# Single replacements in a minibinder against the CEMIP2 G8 domain

The surface in question is a run of β-strands and flanking loops on the G8 domain of human CEMIP2, a cell surface hyaluronidase. It mixes hydrophobic, polar and charged side chains.

Target sequence: RNWDPGQDSAKQVVIKEGDMLRLTSDATVHSIVIQDGGLLVFGDNKDGSRNITLRTHYILIQDGGALHIGAEKCRYKSKATITLYGKSDEGESMPTFGKKFIGVEAGGTLELHGARKASWTLLAR

Starting 63-residue minibinder: MGKLTFDKNGKMYVKLDDGSPIREFDAKKIEIEFDEKKQALVIRDKDTGESVEIPTDNIRIIN

Backbone model:
């Protein structure tokens, strides 16, 4: 359940059906694929002191997969950083998304529920 | 902040935390990109150019 992959830039992580991985510390991996029934969650703590940086070439969320940072009723209090890096392994290019991306395929879910701290007087669009 | 939900009917819904109505997009026609200057996840319709931005304050994406 808790997931602490460390620094392994060659590792492709596939989160499969029934797997829920909670990222608890800084991590570097090559790439992340979240398949049907898989869930990647960024760990948090009550005092917001957990600052997690995930470095990856890409995150692909397939049908039935999900990535959560915070929840609607339990907003993320720490800092979460996703760094998309990429010059290794030129053979891994997705047709729709390219090489460095967070991509969500049909049926996938991306939830980002952070604490509001910026000047929100600029919310008009 | 916001929530992106992709349904199985080829639609994507964006719910912003500011009480705005849920925005609906055709999932086959969108691009999702983090804009560092705006500190927001930007979802853009490739055909119309219409976009919505999800502020990411304490959640950062560096490209």
């Amino acid at each position: 359940r808790n997931w602490d992959p460390g620094q392994d830039s060659a590792k492709q992580v596939v989160i499969k059906e029934g797997d829920m991985l909670r990222l608890t510390s800084d991590a570097t991996v090559h790439s992340i694929v979240i398949q049907d029934g898989g869930l990647l969650v960024f760990g948090d703590n009550k005092d917001g002191s957990r600052n997690i940086t995930l470095r990856t070439h890409y995150i692909l969320i397939q049908d039935g997969g999900a990535l959560h940072i915070g929840a609607e009723k339990c907003r993320y209090k720490s800092k979460a950083t996703i760094t998309l890096y990429g010059k290794s392994d030129e053979g891994e290019s997705m047709p729709t998304f390219g090489k460095k991306f967070i991509g969500v395929e049909a049926g996938g879910t991306l939830e980002l529920h952070g604490a509001r701290k910026a000047s929100w007087t600029l919310l008009a669009r | 902040m916001g929530k992106l939900t992709f349904d199985k009917n080829g639609k994507m819904y964006v719910k912003l935390d500011d009480g705005s109505p849920i925005r609906e997009f055709d999932a086959k026609k969108i691009e999702i990109e983090f804009d560092e200057k705006k500190q927001a996840l930007v979802i853009r319709d490739k055909d119309t150019g219409e976009s919505v931005e999800i502020p990411t304050d304490n959640i950062r994406i560096i490209n």

All structures and binding effects here are computed, not measured, and may be mistaken. Each variant makes one replacement in the incumbent, the best binder so far.

## R60->A

Q: Where does R60->A stand against the starting design in predicted binding?

A: Level, and equally poor. With or without this strand 7 arginine, the binder cannot be placed reliably, leaving no contacts to interpret. The start remains the incumbent.

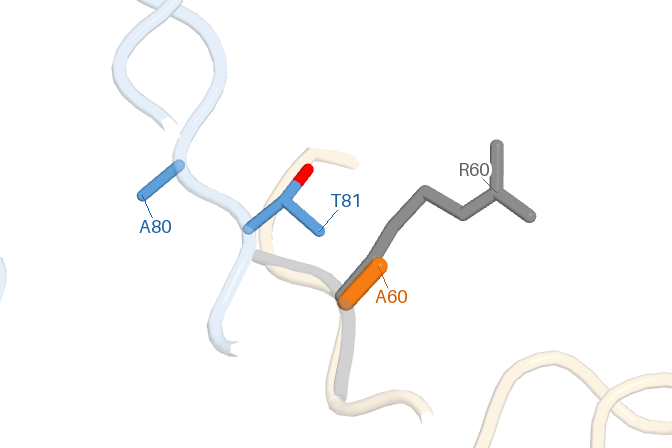
R60->A near target A80 and T81, with the old side chain gray, the new orange and target residues blue. Each close-up shows one of several predicted models, with close polar atoms joined by dashes; the description keeps to bonds found in a majority of the models.

## M1->G

Q: Could M1->G cost the binder some grip?

A: No, the predicted grip tightens, and G1 is kept. The binder now takes a defined position, its first residue grazing target R75, L112 and H113. Methionine may have crowded this spot.

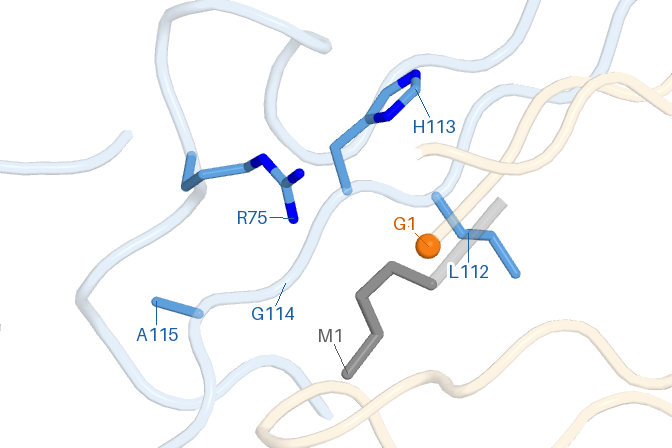
M1->G near target R75, L112 and H113.

## N63->Q

Q: Which way does modelled affinity move with N63->Q?

A: Upward, so Q63 is carried forward. Both amides lightly touch target L84 and K100, and the longer glutamine also brushes F97. Binder N58 gains packing against target A115, while binder I61 loses it against target I102. These shifts offer no clear explanation.

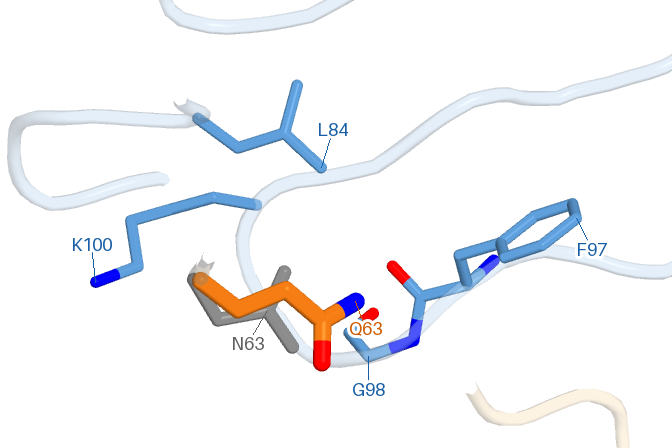
N63->Q near target L84, F97 and K100.

## K3->R

Q: Does K3->R impair binding?

A: No, predicted binding is about unchanged, and the incumbent stays. In strand 1, arginine rests against target T109 and E111 as lysine does, but lacks the salt bridge to E111. Gains elsewhere, including a backbone hydrogen bond between binder I32 and target G98, may compensate.

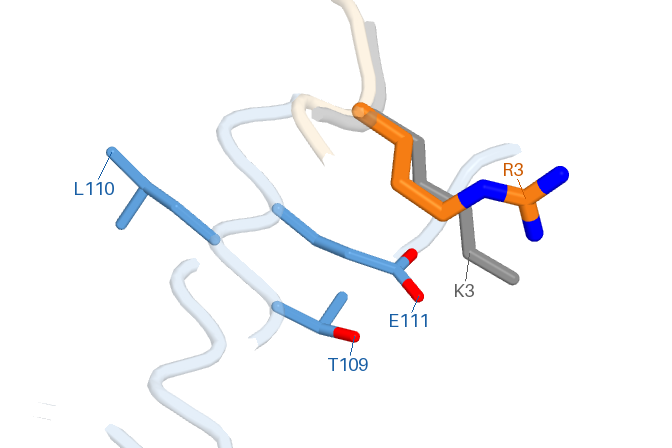
K3->R near target T109, L110 and E111.

## G2->Y

Q: Would G2->Y outcompete the incumbent?

A: Plausibly not; they are predicted to be evenly matched, and G2 stays. Tyrosine keeps the backbone hydrogen bond to target L112 and adds packing there. Binder D17 loses its hydrogen bond to target H113, perhaps cancelling the benefit.

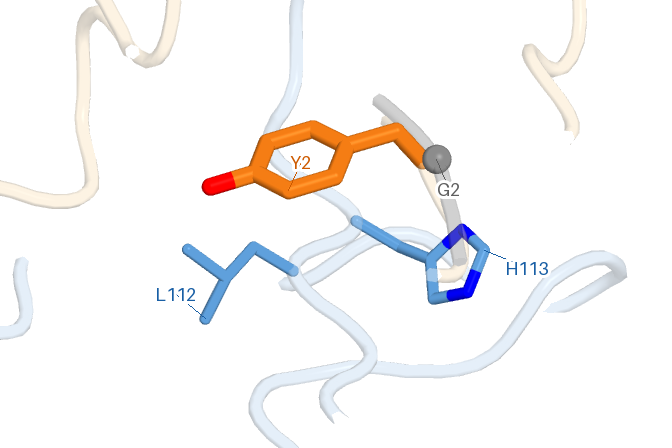
G2->Y near target L112 and H113.

## F6->V

Q: Where does F6->V stand in predicted binding?

A: Ahead, making it the new incumbent. Valine preserves strand 1's backbone hydrogen bonds to target G107 and G108 and its packing against V104 and A106, and adds E105. Binder L4 and T5 settle against target V104 and T109 respectively. A compact, β-branched residue suits a strand and may let this one lie closer.

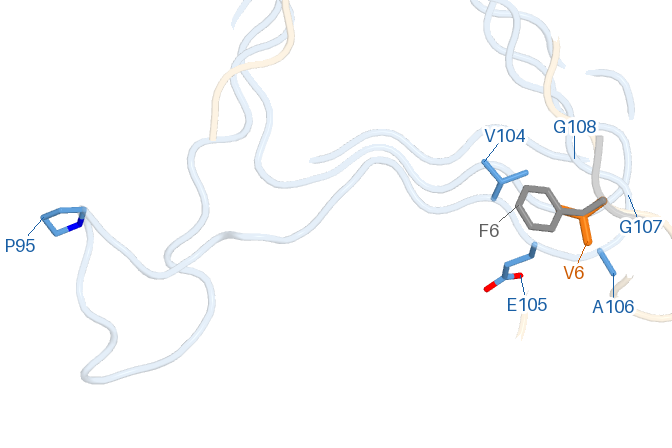
F6->V near target V104 through G108.

## Q63->N

Q: Could Q63->N loosen the binder's grip?

A: No, the modelled grip holds, and Q63 remains. Either amide lies against target L84. Glutamine's earlier advantage does not reappear with binder V6 present, so it may depend on context.

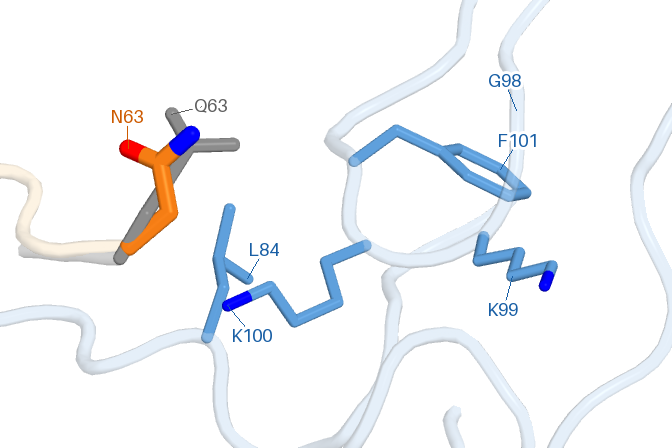
Q63->N near target L84 and K100.

## K3->R in the V6 binder

Q: Which way does predicted affinity move with K3->R now?

A: It stays put, and so does K3. Arginine still touches target E111, but without the salt bridge or the T109 packing. New contacts from binder I30 and E31 to target K100 may offset this.

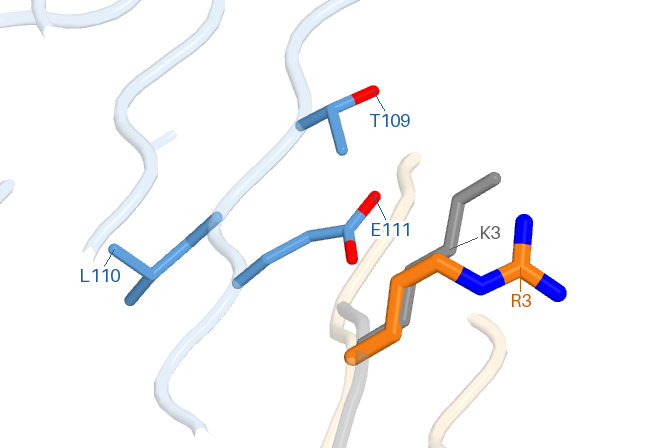
K3->R beside target T109, L110 and E111.

## T56->V

Q: Does T56->V impair binding?

A: Yes, predicted binding suffers, so T56 stays. Both loop residues only skim target L112 and G114, but binder D57 and Q63 lose packing against target G114 and L84 respectively. Valine exchanges a hydroxyl for a methyl, suggesting that the hydroxyl helps shape the loop.

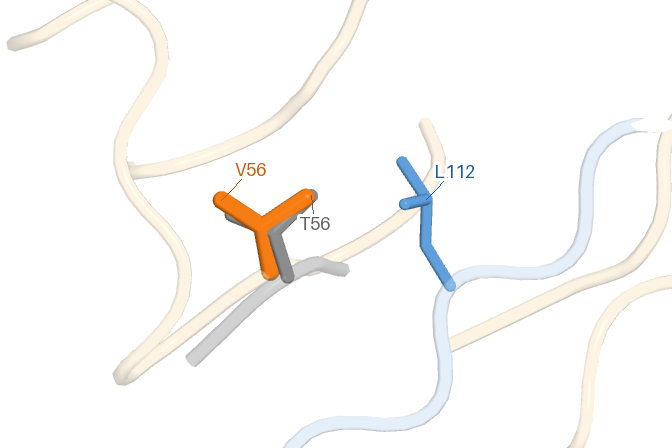
T56->V near target L112.

## K38->E

Q: Would K38->E outcompete the incumbent?

A: Probably not; the predictions are about even, and K38 is retained. Neither loop residue holds a lasting contact with the target, which may be why reversing the charge matters little.

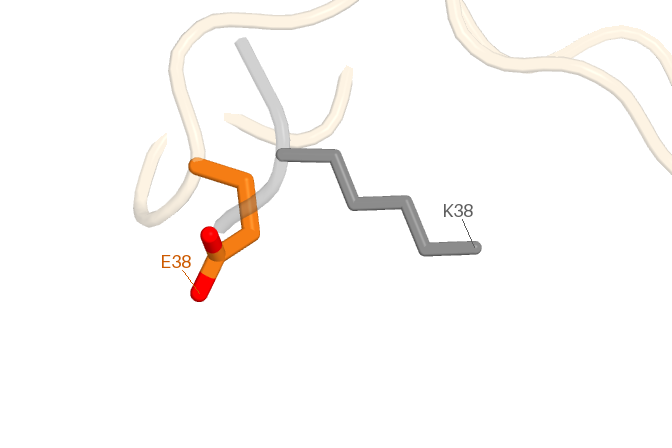
K38->E, with no target residue near enough to draw.

## V6->Y

Q: Where does V6->Y stand against the incumbent?

A: Behind in predicted binding, so V6 stays. Tyrosine keeps valine's partners and backbone bonds, but binder L4 and T5 lose their packing against target V104 and T109. As with phenylalanine, an aromatic ring seems to hinder the neighbours from seating.

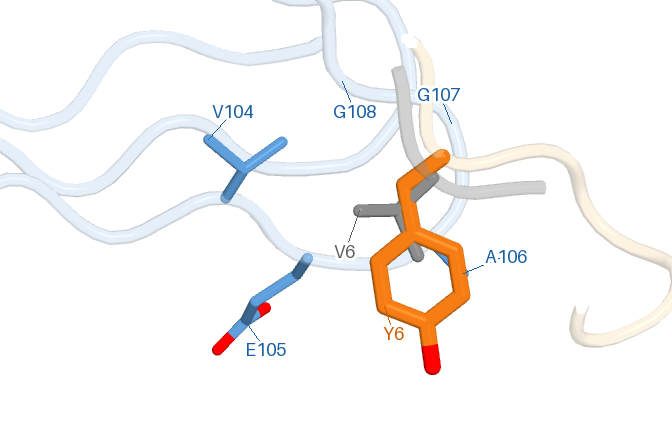
V6->Y near target V104 through G108.

## Q63->D

Q: Could Q63->D cost the binder some grip?

A: Yes, the predicted grip loosens greatly, and Q63 stays. Aspartate trades packing against target L84 for a salt bridge with target K100, and the whole binder shifts. The added charge may pull the chain's end from its hydrophobic neighbour; a new salt bridge need not be a net gain.

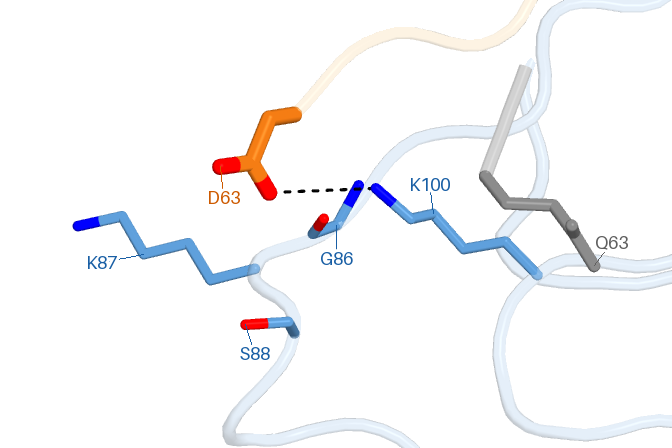
Q63->D near target G86, K87, S88 and K100, with the old binder superimposed on the new pose.

## I32->V

Q: Which way does computed affinity move with I32->V?

A: Nowhere appreciable, so the incumbent stands. Neither side chain in strand 4 steadily reaches the target, so trimming a carbon plausibly costs little.

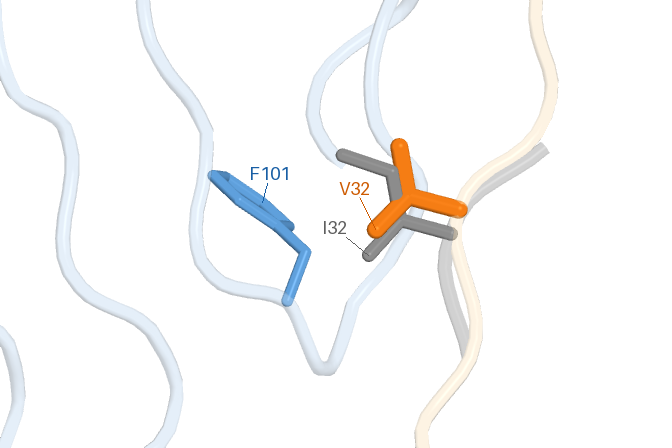
I32->V near target F101.

## I59->V

Q: Does I59->V impair binding?

A: No, predicted binding is intact, though no better, and I59 remains. Valine in strand 7 loses target G114 but still nestles against I69, A80 and L112. This hydrophobic patch apparently accepts either size.

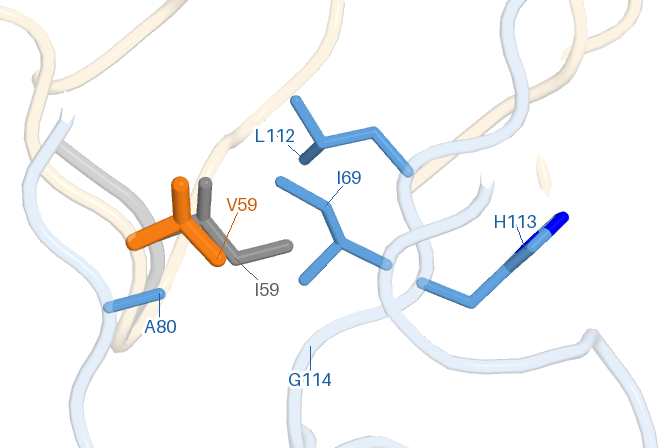
I59->V near target I69, A80, L112 and G114.

## D17->K

Q: Would D17->K outcompete the incumbent?

A: No, it is predicted to lose, and D17 stays. Although near the like-charged target E72, this loop aspartate forms a salt bridge with target R75 and a hydrogen bond with target H113. Lysine forfeits both and puts positive charge beside R75, probably explaining the decline.

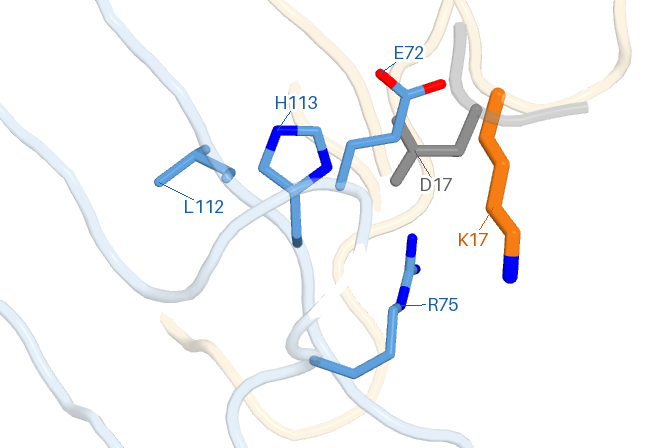
D17->K near target E72, R75 and H113.

## F34->R

Q: Where does F34->R stand in modelled binding?

A: Behind the incumbent, which keeps F34. This strand 4 phenylalanine has no persistent target contact, whereas arginine grazes target L84 and K100. Repulsion from K100 or disturbed packing within the binder could contribute, but the contacts do not settle it.

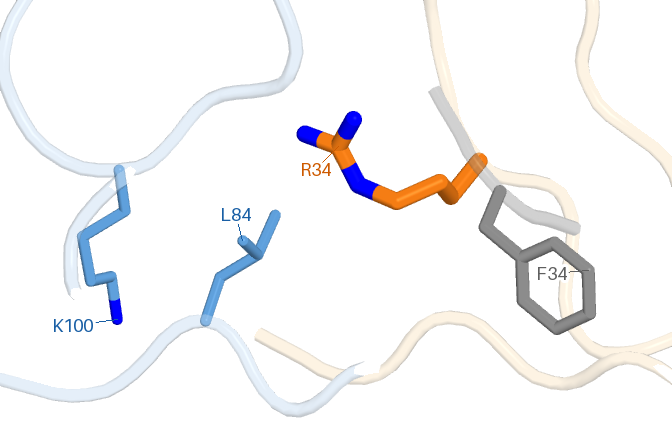
F34->R near target L84 and K100.

## I32->M

Q: Could I32->M weaken the binder's grip?

A: No, the predicted grip tightens slightly, and M32 is adopted. Methionine just reaches target I102 and L110. Its longer, flexible chain may span a gap to these hydrophobic residues that isoleucine and valine cannot.

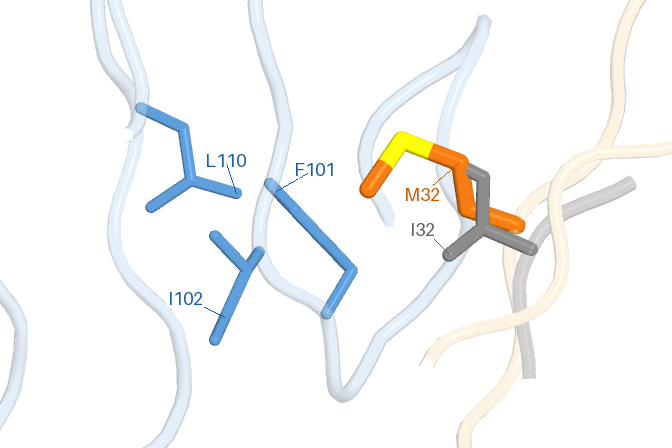
I32->M near target F101, I102 and L110.

## L4->Q

Q: Which way does predicted affinity move with L4->Q?

A: Downward, so L4 stays. Glutamine retains the contact with target V104 and the backbone bond to target L110, even adding packing against L110. Placing a polar amide among these hydrophobic side chains probably costs more than that returns.

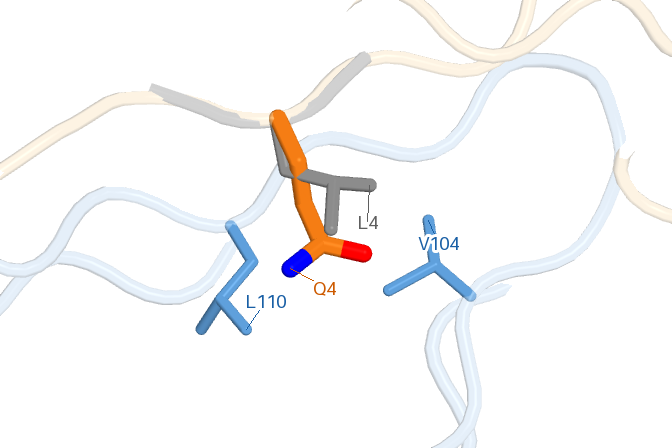
L4->Q near target V104 and L110.

## The resulting design

The best design carries M1->G + F6->V + I32->M + N63->Q. Its predicted binding is far better than the start's, with moderate confidence in the modelled interface.

Final sequence: GGKLTVDKNGKMYVKLDDGSPIREFDAKKIEMEFDEKKQALVIRDKDTGESVEIPTDNIRIIQ

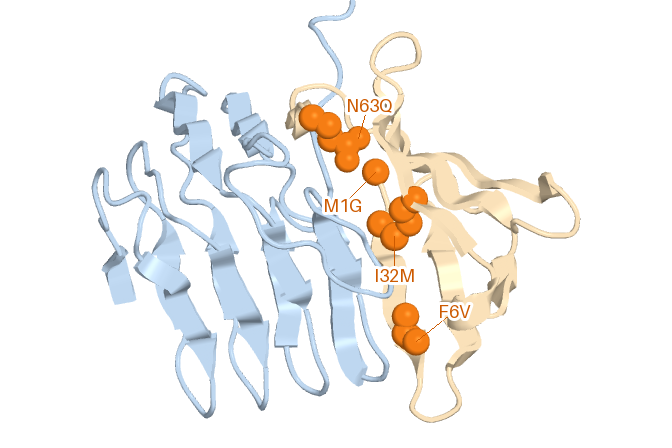
The final complex, with the target pale blue, the binder pale orange and side chains differing from the start as orange spheres.

## What this target wants

The predictions favor backbone pairing by two binder segments: positions 2, 4 and 6 with the target strand from G107 to L112, and positions 58, 60 and 62 with target A80, I82 and L84.

Among binder side chains, they favor glycine over methionine at 1, hydrophobic leucine at 4, compact valine at 6, and isoleucine or valine at 59. Aspartate at 17 complements target R75 and H113, and a neutral amide at 63 suits target L84. Methionine at 32 helps slightly, while position 3 accepts lysine or arginine beside target E111.

In the binder, the predictions argue against aromatic rings at 6, glutamine at 4, lysine at 17, arginine at 34, valine in place of threonine at 56 and, most strongly, aspartate at 63.